Single-residue substitutions in a minibinder against Cell division control protein 73 from *Saccharomyces cerevisiae*

The target was Cell division control protein 73 (Cdc73) from *Saccharomyces cerevisiae*, in the form given below.

Target sequence: GIDPFTSSGGPRKDPIILIPSAASSILTVANIKQFLLESKYVNPRNLPSVPNGLVNIEKNFERISRPIRFIIVDNTRMFTKPEYWDRVVAIFTTGHTWQFNNYQWNSPQELFQRCKGYYFHFAGDSVPQHVQQWNVEKVELDKNKRFKDVEVVRYFWHSLEKELISRGYR

Starting binder sequence: GLTPAEVAELKAQIAALEVIVAVLIELMYDTEDIIYAAEDALAADPGNKKAQKQLKKSQKELKKLMKKFNKTEGKIIKILKKLMQ

Computed backbone of the complex, before any changes:
């Protein structure tokens, strides 16, 4: 089989991060691993495409005893079981509702009460008014100053650690 | 199970469908931006008839694009299920 969501037998199944599949998104499967693990943003147009829209990363957290392996996907094609939605610990959004069309909860109001949402944007770009109303964390990146990426990524991991602990990851 | 040639053909079919999906995603992205711009214009001036017409037209277009997207995704999902066997 080719079921990418099979867990390797830890006490909790590997958590899932859903991100957008738009070429114009600032974070895609092409750049997300380098951004989250090396704290270095690279324009995804400068990177090769990632087949199947899936990457894996591993992260150690100060307050969680074992490394956490994340499955990061830009689509829900393989969400064949309802319990996969329980494993979604973060959703990144571009502020467009078509992204949620095939999600288990397909309105932003319902979705972001159940799943932790993040809206990444560059400094100087306004946050659209409808996004300001959504229950999502608005996370600002500097367009040019790459040395600032480390604080953005540190903020993200701290926020996600809290979410993981609240979901029972130890 | 599937032969290596059959696996390669199914993967090629997915790649072609993913090109179509990528185009549809960008069209939906652009169409929804037009919707939000029209909604902002109507918030500022509810009697703006040009914005009212644009909003209705773009909402209809977005629904049409979403139907095409869902159909294309469905084709990809069928192929993936074959590869999982």
């Amino acid at each position: 089989g080719i079921d990418p969501f099979t867990s390797s037998g830890g006490p909790r199944k590997d958590p899932i991060i859903l991100i957008p599949s738009a070429a114009s998104s600032i974070l895609t499967v092409a750049n997300i691993k380098q951004f989250l693990l090396e704290s270095k943003y690279v324009n995804p147009r400068n990177l090769p495409s990632v087949p199947n829209g899936l990457v894996n990363i591993e992260k150690n957290f100060e307050r969680i005893s074992r490394p956490i392996r994340f499955i990061i996907v830009d689509n829900t094609r393989m969400f064949t079981k309802p319990e996969y939605w329980d494993r979604v610990v973060a959703i990144f959004t571009t502020g467009h509702t078509w992204q949620f069309n095939n999600y288990q909860w397909n309105s932003p109001q319902e979705l972001f009460q159940r799943c932790k949402g993040y809206y990444f944007h560059f400094a100087g770009d306004s946050v659209p008014q409808h996004v300001q109303q959504w229950n999502v964390e608005k996370v600002e990146l500097d367009k040019n100053k790459r040395f600032k990426d480390v604080e953005v990524v540190r903020y993200f991991w701290h926020s996600l650690e809290k979410e993981l602990i609240s979901r029972g990851y130890r | 199970g599937l032969t290596p040639a059959e696996v390669a053909e199914l993967k090629a079919q997915i790649a072609a469908l993913e090109v179509i999906v990528a185009v549809l995603i960008e069209l939906m992205y652009d169409t929804e931006d037009i919707i939000y711009a029209a909604e902002d214009a109507l918030a500022a001036d509810p009697g703006n008839k040009k914005a009212q017409k644009q909003l209705k037209k773009s909402q209809k277009e977005l629904k049409k694009l979403m139907k095409k997207f869902n159909k294309t995704e469905g084709k990809i999902i069928k192929i993936l299920k074959k590869l999982m066997q």

The structures described here were modelled, and every statement about binding rests on computed interface scores rather than on experimental measurement.

The first variant carried Leu83Val, near the end of the binder's second helix. Leu83 made only a marginal contact with the target's Ile2. It is Leu83Val whose consequences for binding are reported here: predicted binding held at about the same level. Val83 had no lasting contact with the target. Since the original contact was so slight, a smaller hydrophobic side chain probably had little to lose. The starting design remained the current lead.

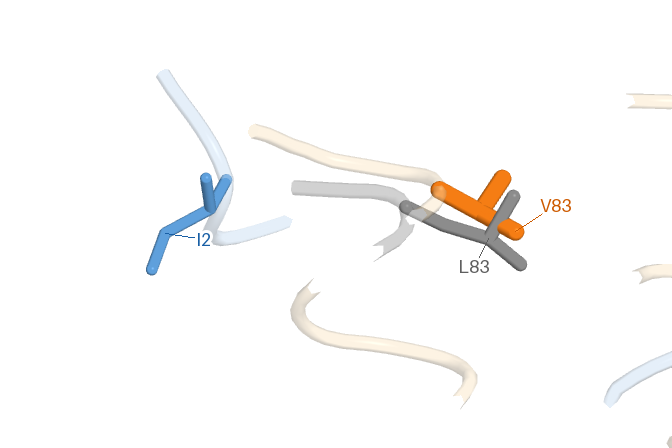
Close-up of Leu83Val with the target's Ile2; the old side chain is gray, the new one orange and the target residue blue. Here and below, any dashes link polar atoms that lie close in one sampled model; the text counts only contacts that most of the models share.

The next variant placed a different hydrophobic residue at the same position, Leu83Ile, where leucine again only grazed the target's Ile2. With Leu83Ile in place, predicted binding stayed about level. Ile83 kept the same faint contact with Ile2, which suggests that the exact shape of a hydrophobic side chain matters little here. The current lead was unchanged.

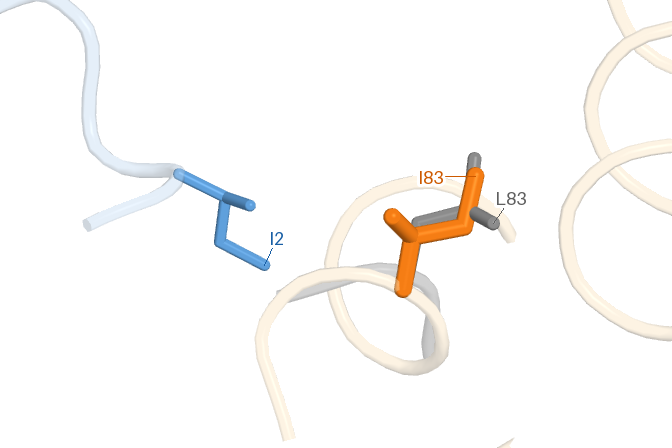
Close-up of Leu83Ile, with the target's Ile2 drawn.

Glu32Pro fell in the middle of the interface, on the first helix. Glu32 packed against the target's His96 and Thr97, and its side chain hydrogen-bonded to the backbone of Thr97 and Trp98 and to the side chain of Thr97. Following Glu32Pro, the modelled complex showed severely impaired binding. No reliable placement of the variant on the target emerged, so its contacts cannot be described. Proline cannot form these side-chain hydrogen bonds and tends to disrupt helices, and either effect may have contributed. The substitution was not kept.

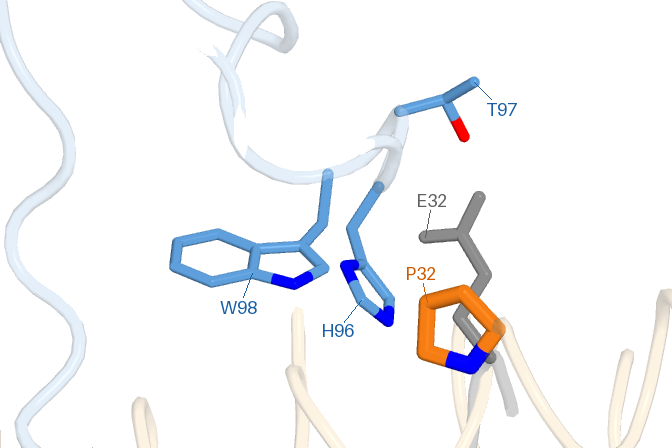
Close-up of Glu32Pro, with the variant laid onto the earlier design's pose and the target's His96, Thr97 and Trp98 drawn.

Glu73Leu changed a residue of the second helix. Glu73 packed against the target's Arg77 and formed a salt bridge with it. It is Glu73Leu whose consequences for binding are reported here: predicted binding worsened greatly. Again the model gave no dependable pose from which to read new contacts. Leucine has no charge to pair with arginine, and the loss of that pairing is a likely cause. Glu73 was retained.

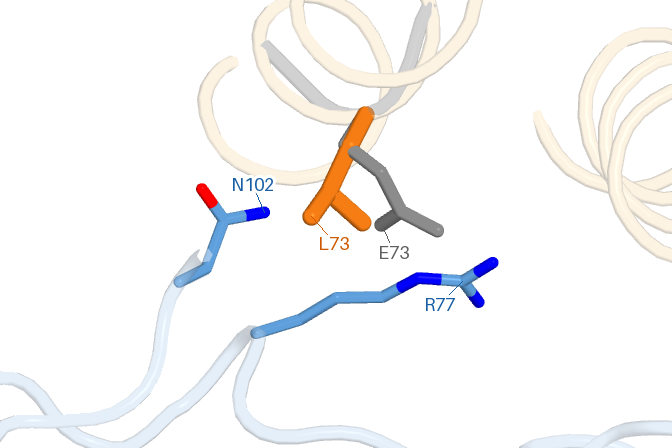
Close-up of Glu73Leu, with the variant laid onto the earlier design's pose and the target's Arg77 and Asn102 drawn.

Glu18Asp concerned the first helix, where Glu18 formed a salt bridge with the same target residue, Arg77. With Glu18Asp in place, predicted binding rose by a large margin. Asp18 formed the salt bridge as well, so the listed contacts do not explain the size of the gain. The shorter acidic side chain may simply suit this spot better. Glu18Asp was carried forward, and the design containing it became the current lead.

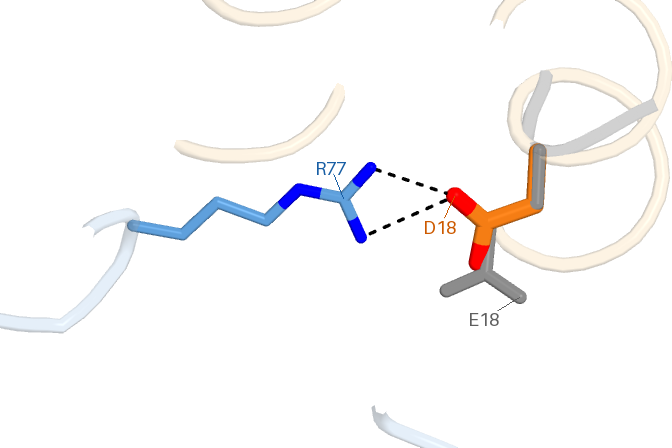
Close-up of Glu18Asp, with the target's Arg77 drawn.

Ile76Asp, made in that new lead, altered a second-helix residue that packed against the target's Arg77. Following Ile76Asp, the modelled complex showed severely impaired binding. Asp76 did form a salt bridge with Arg77. That arginine already had acidic partners in the binder's Asp18 and Glu73, so a further negative charge may have added little while the hydrophobic contact was lost. The current lead kept Ile76.

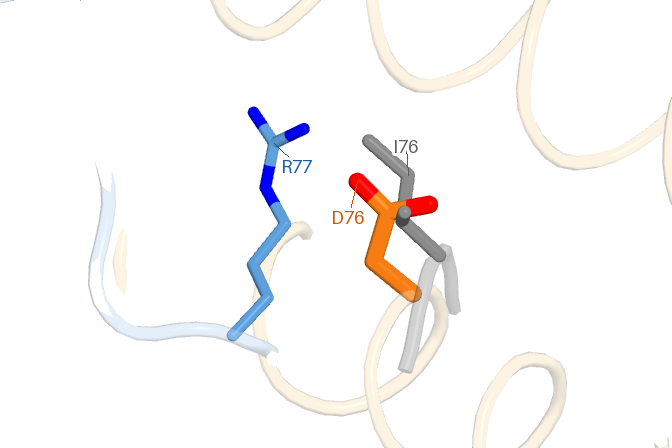
Close-up of Ile76Asp, with the target's Arg77 drawn.

Met66Leu lay on the second helix, where Met66 packed against the target's Trp98 and Asn101. It is Met66Leu whose consequences for binding are reported here: predicted binding worsened greatly. Leu66 still packed against Asn101 but no longer against Trp98. The missing contact with the large aromatic ring probably accounts for at least part of the decline. Met66 stayed in the current lead.

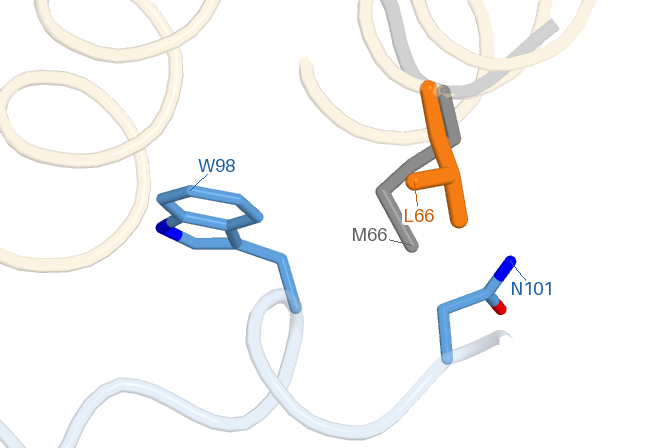
Close-up of Met66Leu, with the target's Trp98 and Asn101 drawn.

Glu32Lys returned to the first-helix glutamate that packed against the target's His96 and Thr97 and hydrogen-bonded to Thr97 and to the backbone of Trp98. With Glu32Lys in place, predicted binding fell plainly. The binder adopted a different pose, in which Lys32 packed against the target's Phe5 and made none of the earlier contacts. Reversing the charge may have made the original arrangement unfavorable, although the altered pose prevents a residue-by-residue comparison. Glu32 was kept.

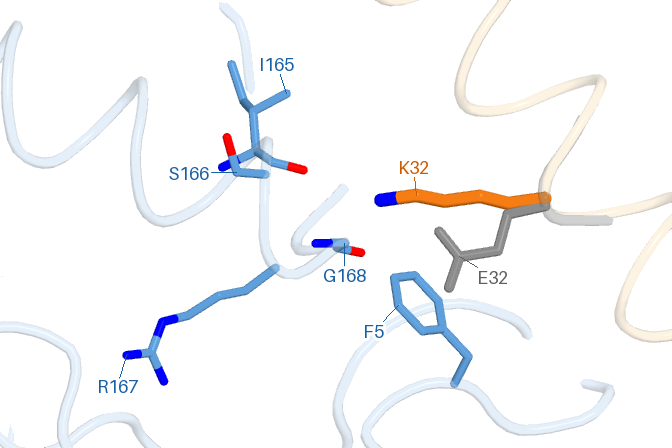
Close-up of Glu32Lys, with the old binder laid onto the new pose and the target's Phe5, Ile165, Ser166, Arg167 and Gly168 drawn.

Ile25Trp was made on the first helix, where Ile25 packed against the target's Ser21, Ala22 and Trp98. Following Ile25Trp, the modelled complex showed severely impaired binding. Yet Trp25 packed against the same three residues, and nearby binder residues Glu26, Met28 and Glu32 gained hydrogen bonds to Ser24 or Trp98. The contacts therefore do not explain the result; the much larger side chain may fit only at some cost that they do not reveal. Ile25 remained in the current lead.

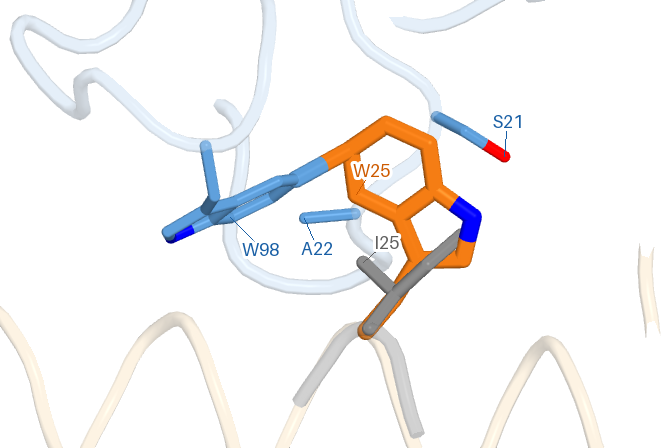
Close-up of Ile25Trp, with the target's Ser21, Ala22 and Trp98 drawn.

Val21Glu introduced an acidic residue on the first helix, where Val21 made only a slight contact with the target's Arg77. It is Val21Glu whose consequences for binding are reported here: predicted binding worsened plainly. Glu21 formed a salt bridge with Arg77, and the binder's Glu26 gained a hydrogen bond to the backbone of Ser24. Meanwhile, the binder's Asn70 lost its hydrogen bond to Asn102. As with Ile76Asp, another acid beside an arginine that was already paired may have brought little benefit. Val21 was retained.

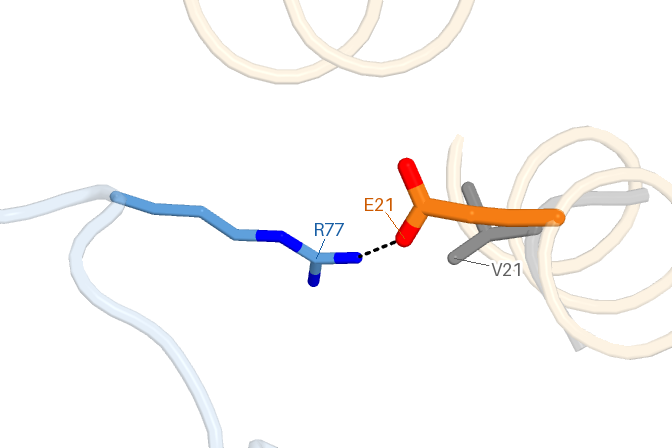
Close-up of Val21Glu, with the target's Arg77 drawn.

Met66Phe tested an aromatic side chain at the second-helix position where methionine packed against the target's Trp98 and Asn101. With Met66Phe in place, predicted binding fell sharply. Phe66 packed against Asn101 and Asn102 but not Trp98, and the neighboring Asn70 lost its hydrogen bond to Asn101. Loss of the Trp98 contact was common to this variant and Met66Leu, and is a plausible shared cause. The current lead again kept Met66.

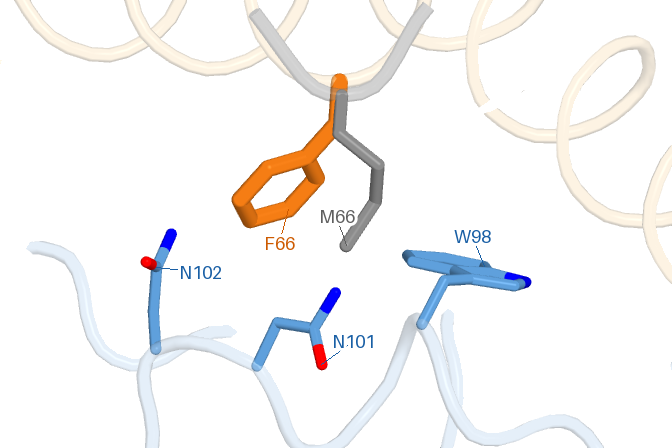
Close-up of Met66Phe, with the target's Trp98, Asn101 and Asn102 drawn.

Glu73Lys replaced the second-helix glutamate that packed against the target's Arg77 and formed a salt bridge with it. Following Glu73Lys, the modelled complex showed severely impaired binding. Lys73 made only marginal contacts with the target's Thr76 and Asn102. A positive charge near Arg77 would be expected to repel it, and the salt bridge was gone. Glu73 was left in place.

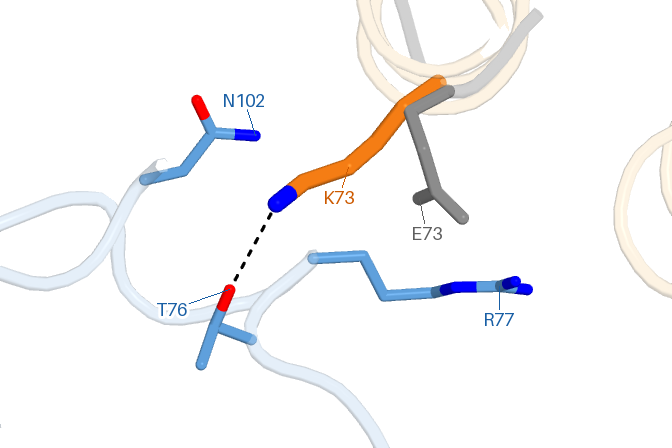
Close-up of Glu73Lys, with the target's Thr76, Arg77 and Asn102 drawn.

Tyr36Phe removed a hydroxyl group from a first-helix residue. Tyr36 packed against the target's His130, and its side chain hydrogen-bonded to the backbone of Gly95. It is Tyr36Phe whose consequences for binding are reported here: predicted binding improved plainly. Phe36 packed against both His96 and His130, while the binder's Glu32 gained a packing contact with Trp98. The added nonpolar and aromatic contact may have outweighed the lost hydrogen bond. Tyr36Phe joined Glu18Asp in the current lead.

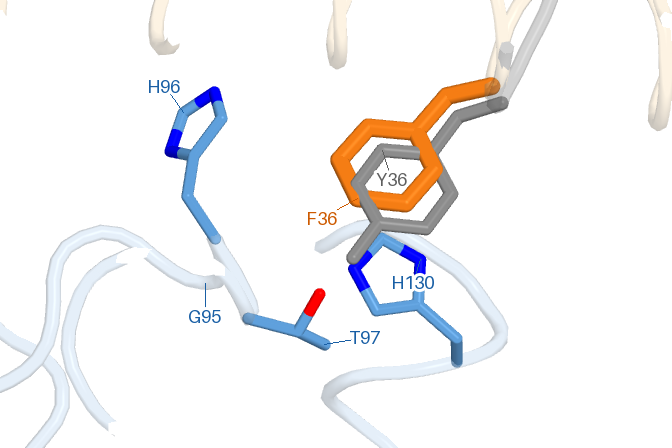
Close-up of Tyr36Phe, with the target's Gly95, His96, Thr97 and His130 drawn.

Ile25Val shortened the first-helix side chain that packed against the target's Ser21, Ala22 and Trp98. With Ile25Val in place, predicted binding stayed about level. Val25 kept its contacts with Ala22 and Trp98 but lost the one with Ser21. Elsewhere, the binder's Tyr29 no longer packed against Trp98, and a backbone hydrogen bond between the binder's Met84 and the target's Gly1 disappeared. Valine's similar hydrophobic character may explain why the change was tolerated. The current lead kept Ile25.

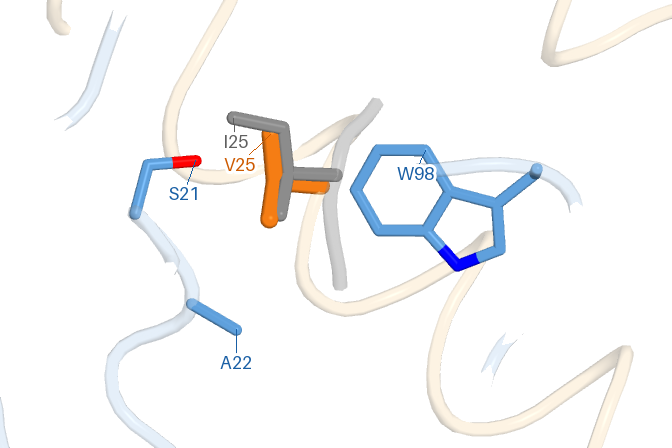
Close-up of Ile25Val, with the target's Ser21, Ala22 and Trp98 drawn.

Tyr29Asn exchanged a large aromatic residue on the first helix for a small polar one. Tyr29 packed against the target's Ala22, Ser24, Thr94, His96 and Trp98. Following Tyr29Asn, the modelled complex showed plainly improved binding. Asn29 packed against His96, its backbone hydrogen-bonded to that residue, and its side chain hydrogen-bonded to Trp98. The binder's Phe69 now packed against Trp98, while Glu26, Glu32 and Asn70 each lost a contact. A compact polar side chain may suit this site better by pairing with Trp98 while leaving that ring open to other binder residues. Tyr29Asn was carried forward.

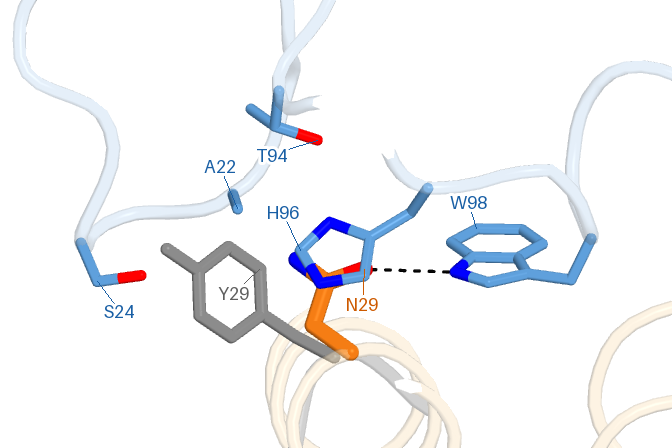
Close-up of Tyr29Asn, with the target's Ala22, Ser24, Thr94, His96 and Trp98 drawn.

The best design overall therefore combined Glu18Asp, Tyr36Phe and Tyr29Asn. Its predicted binding was far better than that of the starting design, and its interface was modelled with confidence.

Final binder sequence: GLTPAEVAELKAQIAALDVIVAVLIELMNDTEDIIFAAEDALAADPGNKKAQKQLKKSQKELKKLMKKFNKTEGKIIKILKKLMQ

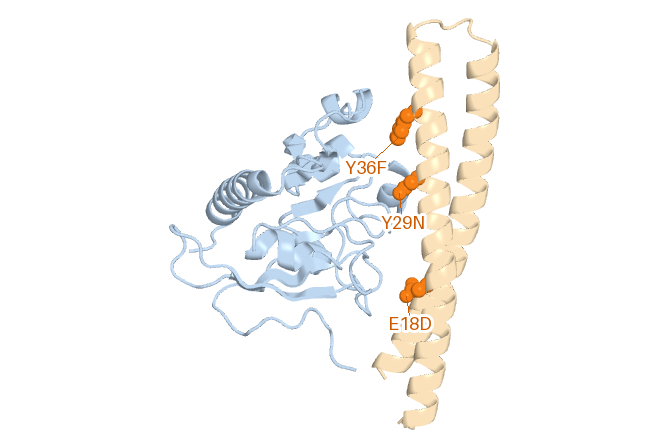
The whole final complex, with the target in pale blue, the binder in pale orange and the side chains that differ from the start shown as orange spheres.

Taken together, the predictions favor a binder that meets two main features of this target: the positive charge of Arg77 and the exposed ring of Trp98, with its neighbors His96 and Thr97. For Arg77, they favor acids at positions 18 and 73, with aspartate preferred to glutamate at 18, and a hydrophobic residue at 76. Leucine or lysine at 73 is best avoided, as are extra acids at 21 or 76, even though both formed salt bridges.

Around Trp98, the predictions favor methionine at 66 over leucine or phenylalanine, and isoleucine or valine at 25 over tryptophan. Glutamate at 32 appears important for its hydrogen bonds to Thr97 and the backbone of Trp98; proline and lysine both fared worse there. Asparagine at 29 was preferred to tyrosine, and phenylalanine at 36, beside His96 and His130, was also preferred to tyrosine. Position 83, at the margin, accepted leucine, isoleucine or valine with little predicted difference.

Other residues in the final interface, including Asp33, which hydrogen-bonds to His96, and Leu80, which packs against Arg77 and Met78, were never varied, so their importance remains untested. Nor do contacts alone settle the matter: Glu18Asp and Ile25Trp each preserved the original residue's contacts, yet their predicted outcomes were opposite.